Reshaping an antibody interface against a C40 family peptidase

The target was a C40 family peptidase from Promicromonosporaceae, possibly a single domain of a larger protein. Its site consisted mostly of loops, with a few strand and helix residues alongside.

Target sequence: MPYVFGSSNPAVGLDCSGLVVHVFRHLGVSLPHQSTRIRDSARTVRISRSEARPGDIIWSPGHVSIYLGGGRQIEATRPGGWRVRTANIWQSNPMFLRVV

Starting antibody Fv: VH: EVQLVESGGGLMRPGGSLKLSCAASGFTFSSYDMSWVRQTPEKRLEWVAYIADDGKVTYYADTEKGRFTISRDNAKNTLYLQLSSLKIEDTAMYYCVRESNKPFFYDYWGQGTSVTVSS VL: DIKMTQSPSSMYASLGERVTFTCKASQDVDFLLSWFQQRPGKSPKTLIYRASSLEDGVPSRFSGSGSGQDYSLTISSLEYEDMGVYFCLQLFSFPDTFGGGTKLELK

Computed backbone of the complex, before any changes:
């Protein structure tokens, strides 16, 4: 079934890493389905915030999202019932990762 | 100042019904997910129910119970919990909690309202 | 459901002591763990969220650590106002589940 941005996703077990895995699978990249394993994956490298660009991954403890540029991100998190949303970067010490 | 004030608790017999309210102030209520958490006489904390900021998504701790209904009225800045078919084991202090939208924690707890179910 | 286990159920400590609380999850909760303090007769108050982040207004003597299934809360130097019960909570998946709590009493 097609995945619809902006809708509630009540599926138990879908976490923020599920969104990232899903998006990158459509780009032909396989990432692990767990936020910390994405950070530690051979397919990602840490980059500085100043070098970050739209499409890079934002990691923090327990969370991953996709950077949109301009201090914005797209995420699937608990607020709003696990719906996919855009938001300002709220993480205090985010790590930026580039898929290689 | 964020405030969460619960009300509607009381002494009930088994099989009764009760509607708890939580009046919210000091923040934009419609921007926050909310939960109910209860504390038993044994001091165990048990999550009861969750409702998303727009009211369209809910989750319950034991969906087979079917006895509780969480709801919200964003125009009145009020969260509700309808308790039905009450049992002695529902005796607890019921807390309204606000969920942070820097996600994955409760950032404010109410003062609680007491529900006692006894024959 | 993810079971959260806290040990011991109670402890006694002196002012100025370093105190460590532990919490074990039945499965990996990926840092999505909070610590709460409940003082006698009061509602719970969040101290630590996402394993190690300190909530605003919480004294810096509190710290959180851990990963996977194993998490800790530490008070570096115990003060009089730290008496109460300490709970952990996982928010990795519904249903949200709490540990049983550890009661801290001052000598």
């Amino acid at each position: 079934m097609p995945y619809v941005f902006g809708s509630s996703n009540p599926a138990v077990g879908l976490d923020c890493s599920g969104l990232v895995v899903h998006v990158f699978r459509h780009l032909g990249v396989s990432l692990p389905h767990q936020s910390t394993r994405i950070r530690d994956s051979a397919r990602t490298v840490r980059i500085s915030r100043s070098e970050a660009r739209p499409g890079d991954i934002i990691w923090s403890p327990g969370h991953v999202s996709i950077y949109l540029g301009g201090g914005r991100q797209i995420e699937a998190t608990r607020p709003g019932g696990w719906r996919v949303r855009t938001a300002n970067i709220w993480q205090s010490n985010p790590m930026f990762l580039r898929v290689v | 100042e964020v405030q969460l004030v619960e009300s509607g608790g009381g002494l009930m017999r088994p099989g009764g019904s009760l509607k708890l309210s939580c009046a919210a102030s000091g923040f934009t209520f419609s921007s926050y997910d909310m939960s109910w958490v209860r504390q038993t006489p044994e001091k165990r904390l048990e999550w009861v129910a969750y409702i998303a900021d727009d009211g369209k998504v809910t989750y319950y701790a034991d969906t087979e119970k079917g006895r509780f209904t969480i709801s919200r009225d964003n125009a009145k800045n009020t969260l509700y919990l309808q308790l039905s078919s009450l049992k002695i084991e529902d005796t607890a202090m019921y807390y309204c909690v606000r969920e942070s939208n820097k996600p994955f924690f409760y950032d404010y707890w109410g003062q609680g309202t007491s529900v006692t179910v006894s024959s | 459901d993810i079971k959260m286990t806290q040990s011991p159920s109670s402890m006694y400590a002196s002012l100025g002591e370093r105190v460590t609380f532990t919490c074990k999850a039945s499965q990996d909760v990926d840092f999505l763990l909070s610590w709460f303090q409940q003082r006698p007769g009061k509602s719970p108050k969040t101290l630590i969220y996402r394993a190690s982040s300190l909530e605003d207004g919480v004294p810096s003597r509190f710290s959180g650590s851990g990963s996977g299934q194993d998490y800790s809360l530490t008070i570096s130097s115990l003060e009089y106002e730290d008496m109460g019960v300490y709970f952990c909570l996982q928010l990795f998946s519904f249903p949200d589940t709490f540990g049983g709590g550890t009661k801290l009493e001052l000598k």

Numbering runs sequentially along each chain. Binder residues are marked heavy or light, and unmarked residues belong to the target. At the start, the heavy chain lay against the loop from Arg78 to Trp82, while light CDR1 reached Ser35 and Pro61. All structures were computed, and every verdict on binding came from a prediction, not a measurement.

1. Light Phe31Met with light Phe92Gly was a predicted improvement. In CDR1, methionine kept the old ring's contact with Pro61 but gave up Trp59. In CDR3, glycine grazed Tyr3 and Phe5, where phenylalanine had found no steady partner. Heavy Tyr50 and heavy Tyr59 settled against Trp82, though salt bridges to Arg83 were lost. Shedding bulk may have improved the fit, and both substitutions entered the running best.

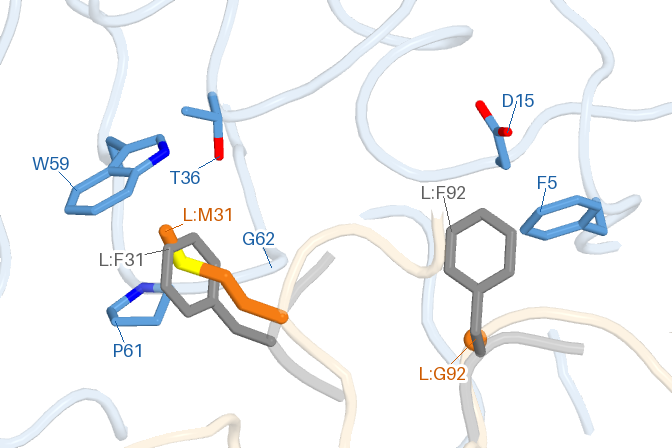
Light Phe31Met and Phe92Gly near Phe5, Trp59 and Pro61, with old side chains gray, new ones orange and target residues blue. Here and below, any dashes link polar atoms that lie close in one sampled model; the description keeps to bonds found in a majority of the models.

2. Under heavy Asp33Trp, heavy Asp53Tyr and light Asp30Ser, the modelled interface became far weaker. Heavy Asp33 had touched Pro79 and hydrogen-bonded to the Gly80 backbone, heavy Asp53 had skimmed Gly80, and light Asp30 had bonded to Gln34, Ser35 and Thr36. The mutant could not be placed reliably, so its contacts offered no explanation.

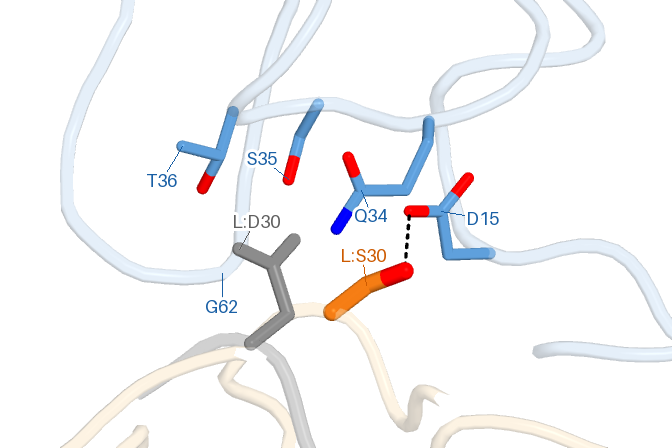
Light Asp30Ser beside Gln34, Ser35 and Thr36.

3. With heavy Tyr50Trp, heavy Glu99Gln and light Ser93Leu, the predicted complex was much looser than with the running best. Heavy Tyr50, in CDR2, had hydrogen-bonded to the backbone of Arg78 and Gly81, whereas tryptophan held no lasting contact. Neutral glutamine gave up the salt bridge to Arg78, leucine left Phe5, and the antibody moved on the target.

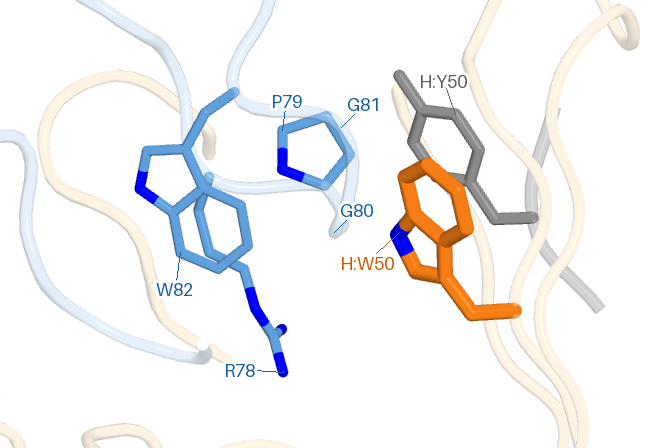
Heavy Tyr50Trp at the loop from Arg78 to Trp82.

4. Heavy Tyr50Arg, heavy Phe104Gly and light Ser93Gly left the antibody a weaker binder in the model. The new arginine brought positive charge close to Arg78, a probable source of repulsion. The glycines gave up heavy CDR3's aromatic packing against Tyr3 and Arg78 and the serine's contact with Phe5. The antibody again changed position.

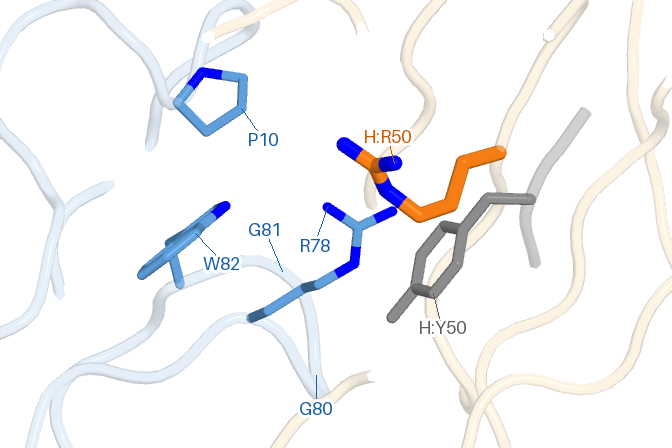
Heavy Tyr50Arg near Arg78, Gly81 and Trp82.

5. Checked in silico, heavy Tyr50Val alone looked like a downgrade. Valine still touched Trp82 but had no hydroxyl to offer the loop's backbone. As the antibody resettled, heavy Asp33 lost its hold on Pro79 and Gly80. Tyrosine's combination of reach, ring and hydroxyl seemed to keep this region aligned.

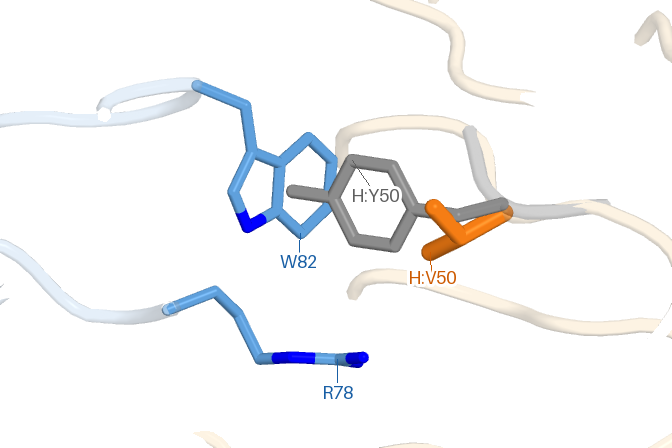
Heavy Tyr50Val near Arg78 and Trp82, with the old binder overlaid on the new pose.

6. Heavy Tyr50Met, heavy Tyr59Gly and heavy Phe104Asn together were a large predicted setback. Methionine reached Trp82 without tyrosine's hydrogen bonds, glycine abandoned Trp82, and asparagine only brushed Arg78 in a displaced complex. Removing so much aromatic surface probably left the loop poorly supported.

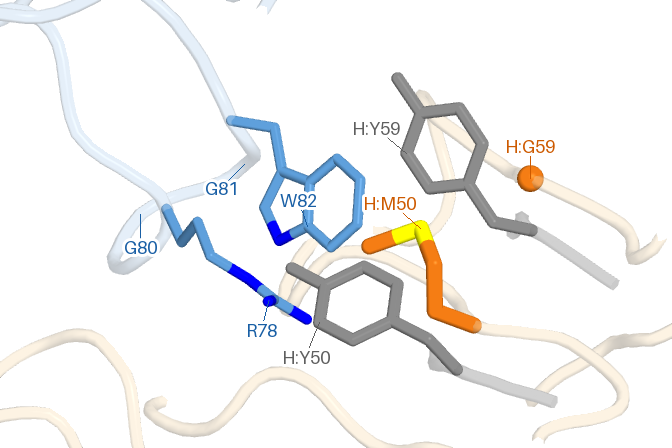
Heavy Tyr50Met and Tyr59Gly near Arg78, Gly81 and Trp82.

7. Under heavy Asp53Tyr, the computed interface became neither stronger nor weaker. The ring rested against Gly80, which aspartate had only skimmed, but heavy Tyr50 and heavy Tyr59 lost Trp82. Gains and losses may have cancelled, and the substitution was not kept. Its tolerance here pointed suspicion at the other substitutions in mutant 2.

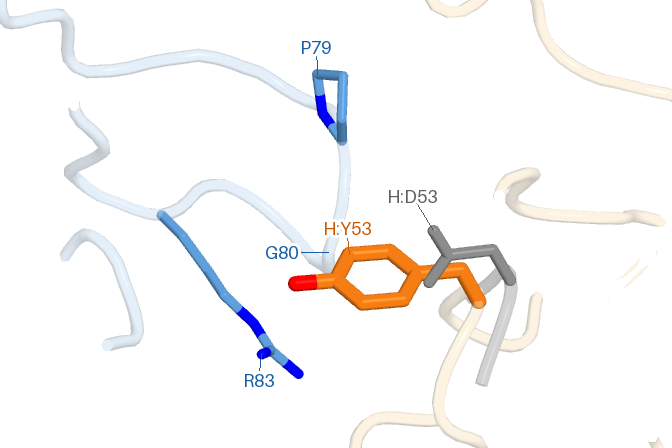
Heavy Asp53Tyr near Pro79, Gly80 and Arg83.

8. The complex bearing light Leu32Ile was predicted to be looser than with the running best. Both isomers touched Gly62, but light Leu91 lost its packing and backbone hydrogen bond with Arg78. This CDR1 position may be sensitive to side-chain shape, though its own contacts did not explain the decline.

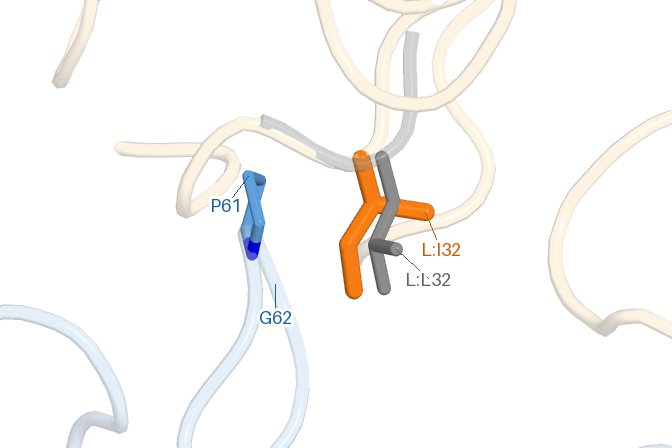
Light Leu32Ile beside Pro61 and Gly62.

9. Heavy Tyr50Ala, heavy Lys102Arg and light Gly92Ser left the antibody a weaker predicted binder. Alanine lost the tyrosine's hydrogen bonds, and serine made only glancing contacts as the antibody moved. Arginine kept lysine's contact with Trp90 and formed a salt bridge to Glu75, but also approached the like-charged Arg85. Given mutant 5, the missing tyrosine was a plausible cause.

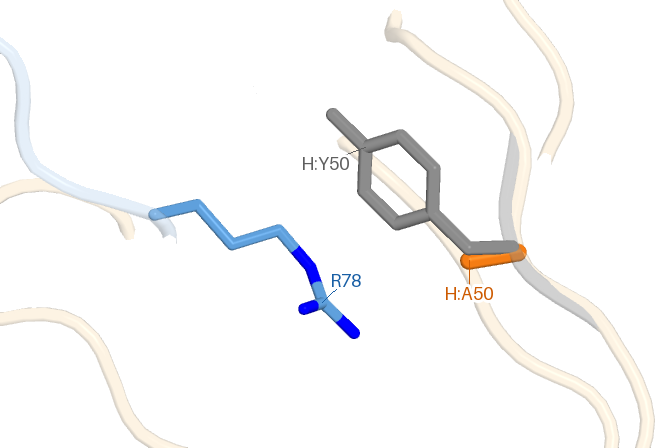
Heavy Tyr50Ala near Arg78, with the old binder overlaid on the new pose.

10. In silico, heavy Val57Ser, heavy Phe104Ser and light Asp96Trp looked like a downgrade. The serines loosened contact with Gly81 and surrendered the packing against Tyr3 and Arg78, respectively. Tryptophan lay against Arg78 in place of aspartate's salt bridge. Aromatic rings can pair well with arginine, but this one did not rescue the combination.

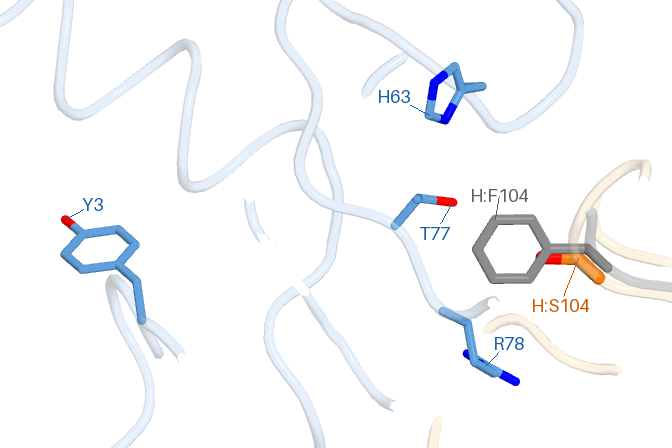
Heavy Phe104Ser near Tyr3, His63, Thr77 and Arg78.

11. Heavy Tyr59Trp, heavy Glu99Leu and light Asp96Gly were likely a setback, by the prediction. The larger ring left Trp82 and merely grazed Gly80, while the other substitutions erased the CDR3 salt bridges to Arg78. The antibody shifted, plausibly because that arginine had lost its acidic partners.

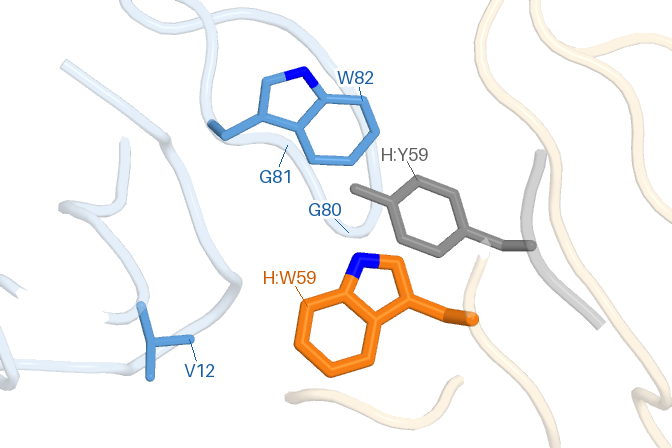
Heavy Tyr59Trp near Gly80, Gly81 and Trp82.

12. Under light Asp30Gly, the modelled interface became weaker. Aspartate had hydrogen-bonded to Gln34, Ser35 and Thr36, whereas glycine only brushed Gln34 and Gly62. As a lone substitution, it suggested that this polar patch rewarded a side chain able to accept hydrogen bonds.

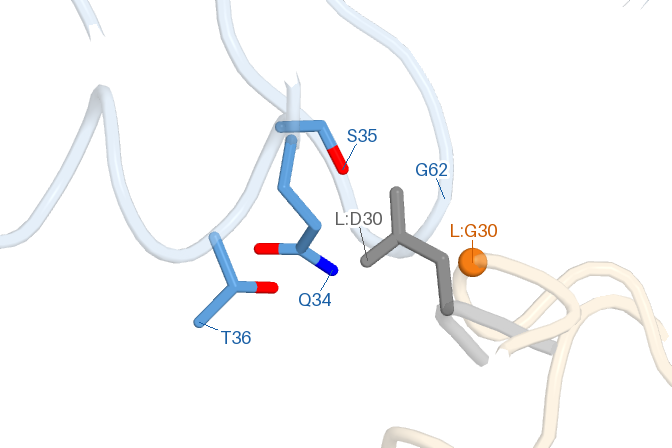
Light Asp30Gly beside Gln34, Ser35 and Thr36.

13. With light Leu32Phe and light Phe94Ser, the predicted complex was far looser than with the running best. The new phenylalanine kept Gly62 and added Phe5, and serine still touched Trp82, as the old ring had. These contacts did not account for so large a drop.

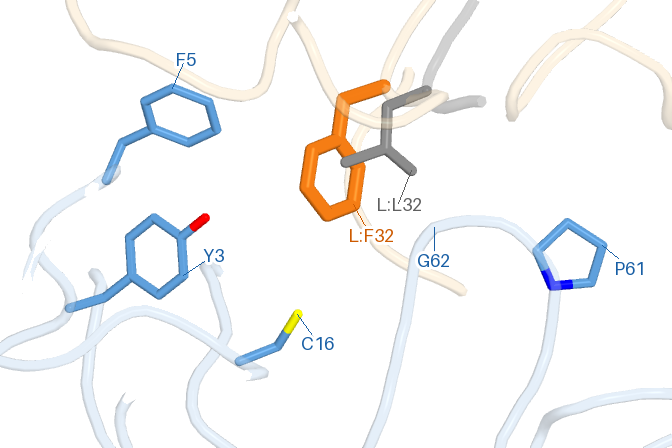
Light Leu32Phe near Phe5, Pro61 and Gly62.

14. Light Ser93Lys left the antibody a stronger predicted binder and joined the running best. Serine had touched Phe5, but lysine had no steady partner in this model. Heavy Ala52 gained Gly80, while heavy Tyr50 and light Leu91 lost their hydrogen bonds to Arg78. The contacts left the gain unexplained, and showed that those bonds could be spared.

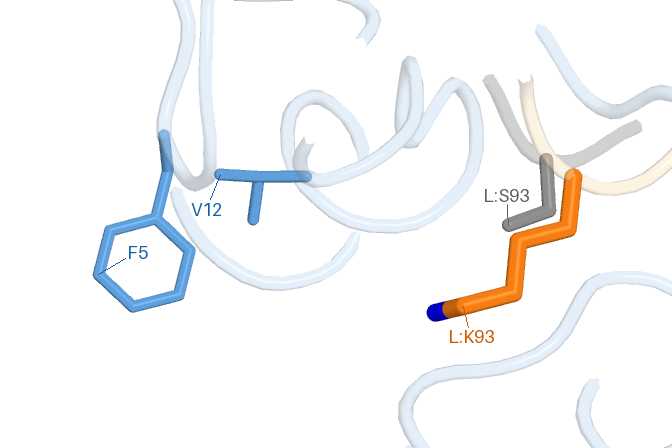
Light Ser93Lys near Phe5 and Val12.

15. Checked in silico, heavy Pro103Ser, light Ser52Ile and light Phe94Arg looked like an upgrade. Serine retained Trp90 but released Pro79, and neighbouring heavy Lys102 gained backbone hydrogen bonds to Arg85 and Trp90, perhaps because removing proline freed the loop. Isoleucine gave light CDR2 a nonpolar contact with Pro61 that serine had lacked. Arginine kept Trp82 while losing Pro10. All three were carried forward, with no way to divide the credit.

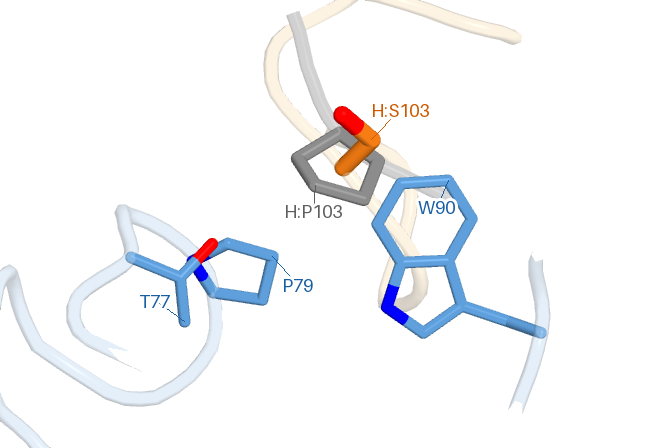
Heavy Pro103Ser near Thr77, Pro79 and Trp90.

16. Heavy Lys102Thr with light Gly92Tyr was a major predicted setback. Threonine still touched Trp90, but the backbone hydrogen bonds to Arg85 and Trp90 vanished. Tyrosine found no stable partner where glycine had lightly met Tyr3, Phe5 and Trp82. An altered heavy CDR3 conformation or the added bulk could have been responsible.

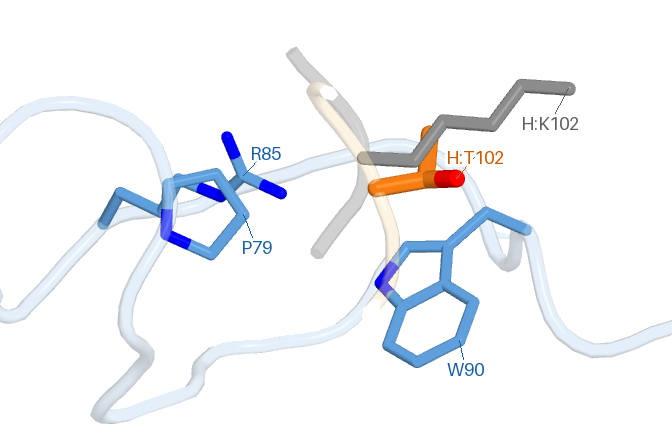
Heavy Lys102Thr near Pro79, Arg85 and Trp90.

The best design was mutant 15, which was predicted to bind far better than the start and had a confidently modelled interface. It carried heavy Pro103Ser and light Phe31Met, Ser52Ile, Phe92Gly, Ser93Lys and Phe94Arg.

Final sequence: VH: EVQLVESGGGLMRPGGSLKLSCAASGFTFSSYDMSWVRQTPEKRLEWVAYIADDGKVTYYADTEKGRFTISRDNAKNTLYLQLSSLKIEDTAMYYCVRESNKSFFYDYWGQGTSVTVSS VL: DIKMTQSPSSMYASLGERVTFTCKASQDVDMLLSWFQQRPGKSPKTLIYRAISLEDGVPSRFSGSGSGQDYSLTISSLEYEDMGVYFCLQLGKRPDTFGGGTKLELK

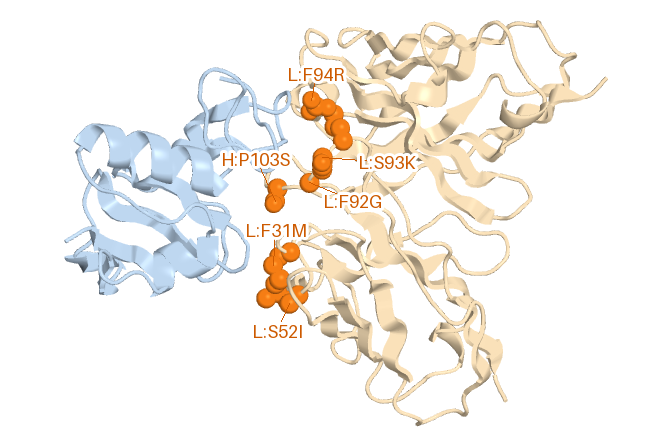
The whole final complex, with the target pale blue, the binder pale orange and side chains that differ from the start as orange spheres.

The predictions favored a binder built around the loop from Arg78 to Trp82. Arg78 was met by acids at heavy 99 and light 96 and a phenylalanine at heavy 104. Heavy Asp33 and heavy Tyr50 hydrogen-bonded to the loop's glycine backbone, while heavy Tyr59 and light Arg94 lay against Trp82. Around this core, the favored design had heavy Lys102 and heavy Ser103 at Trp90, nonpolar side chains at light 31 and 52 against Pro61, and glycine at light 92.

Single substitutions gave the firmest support to heavy Tyr50, light Leu32, light Lys93 and light Asp30, although that aspartate ended up against Phe5 instead of its earlier polar partners. The predictions argued against replacing heavy Tyr50 and, on evidence from combined substitutions only, against removing the acids or ring around Arg78, placing positive charge beside it, or enlarging light 92.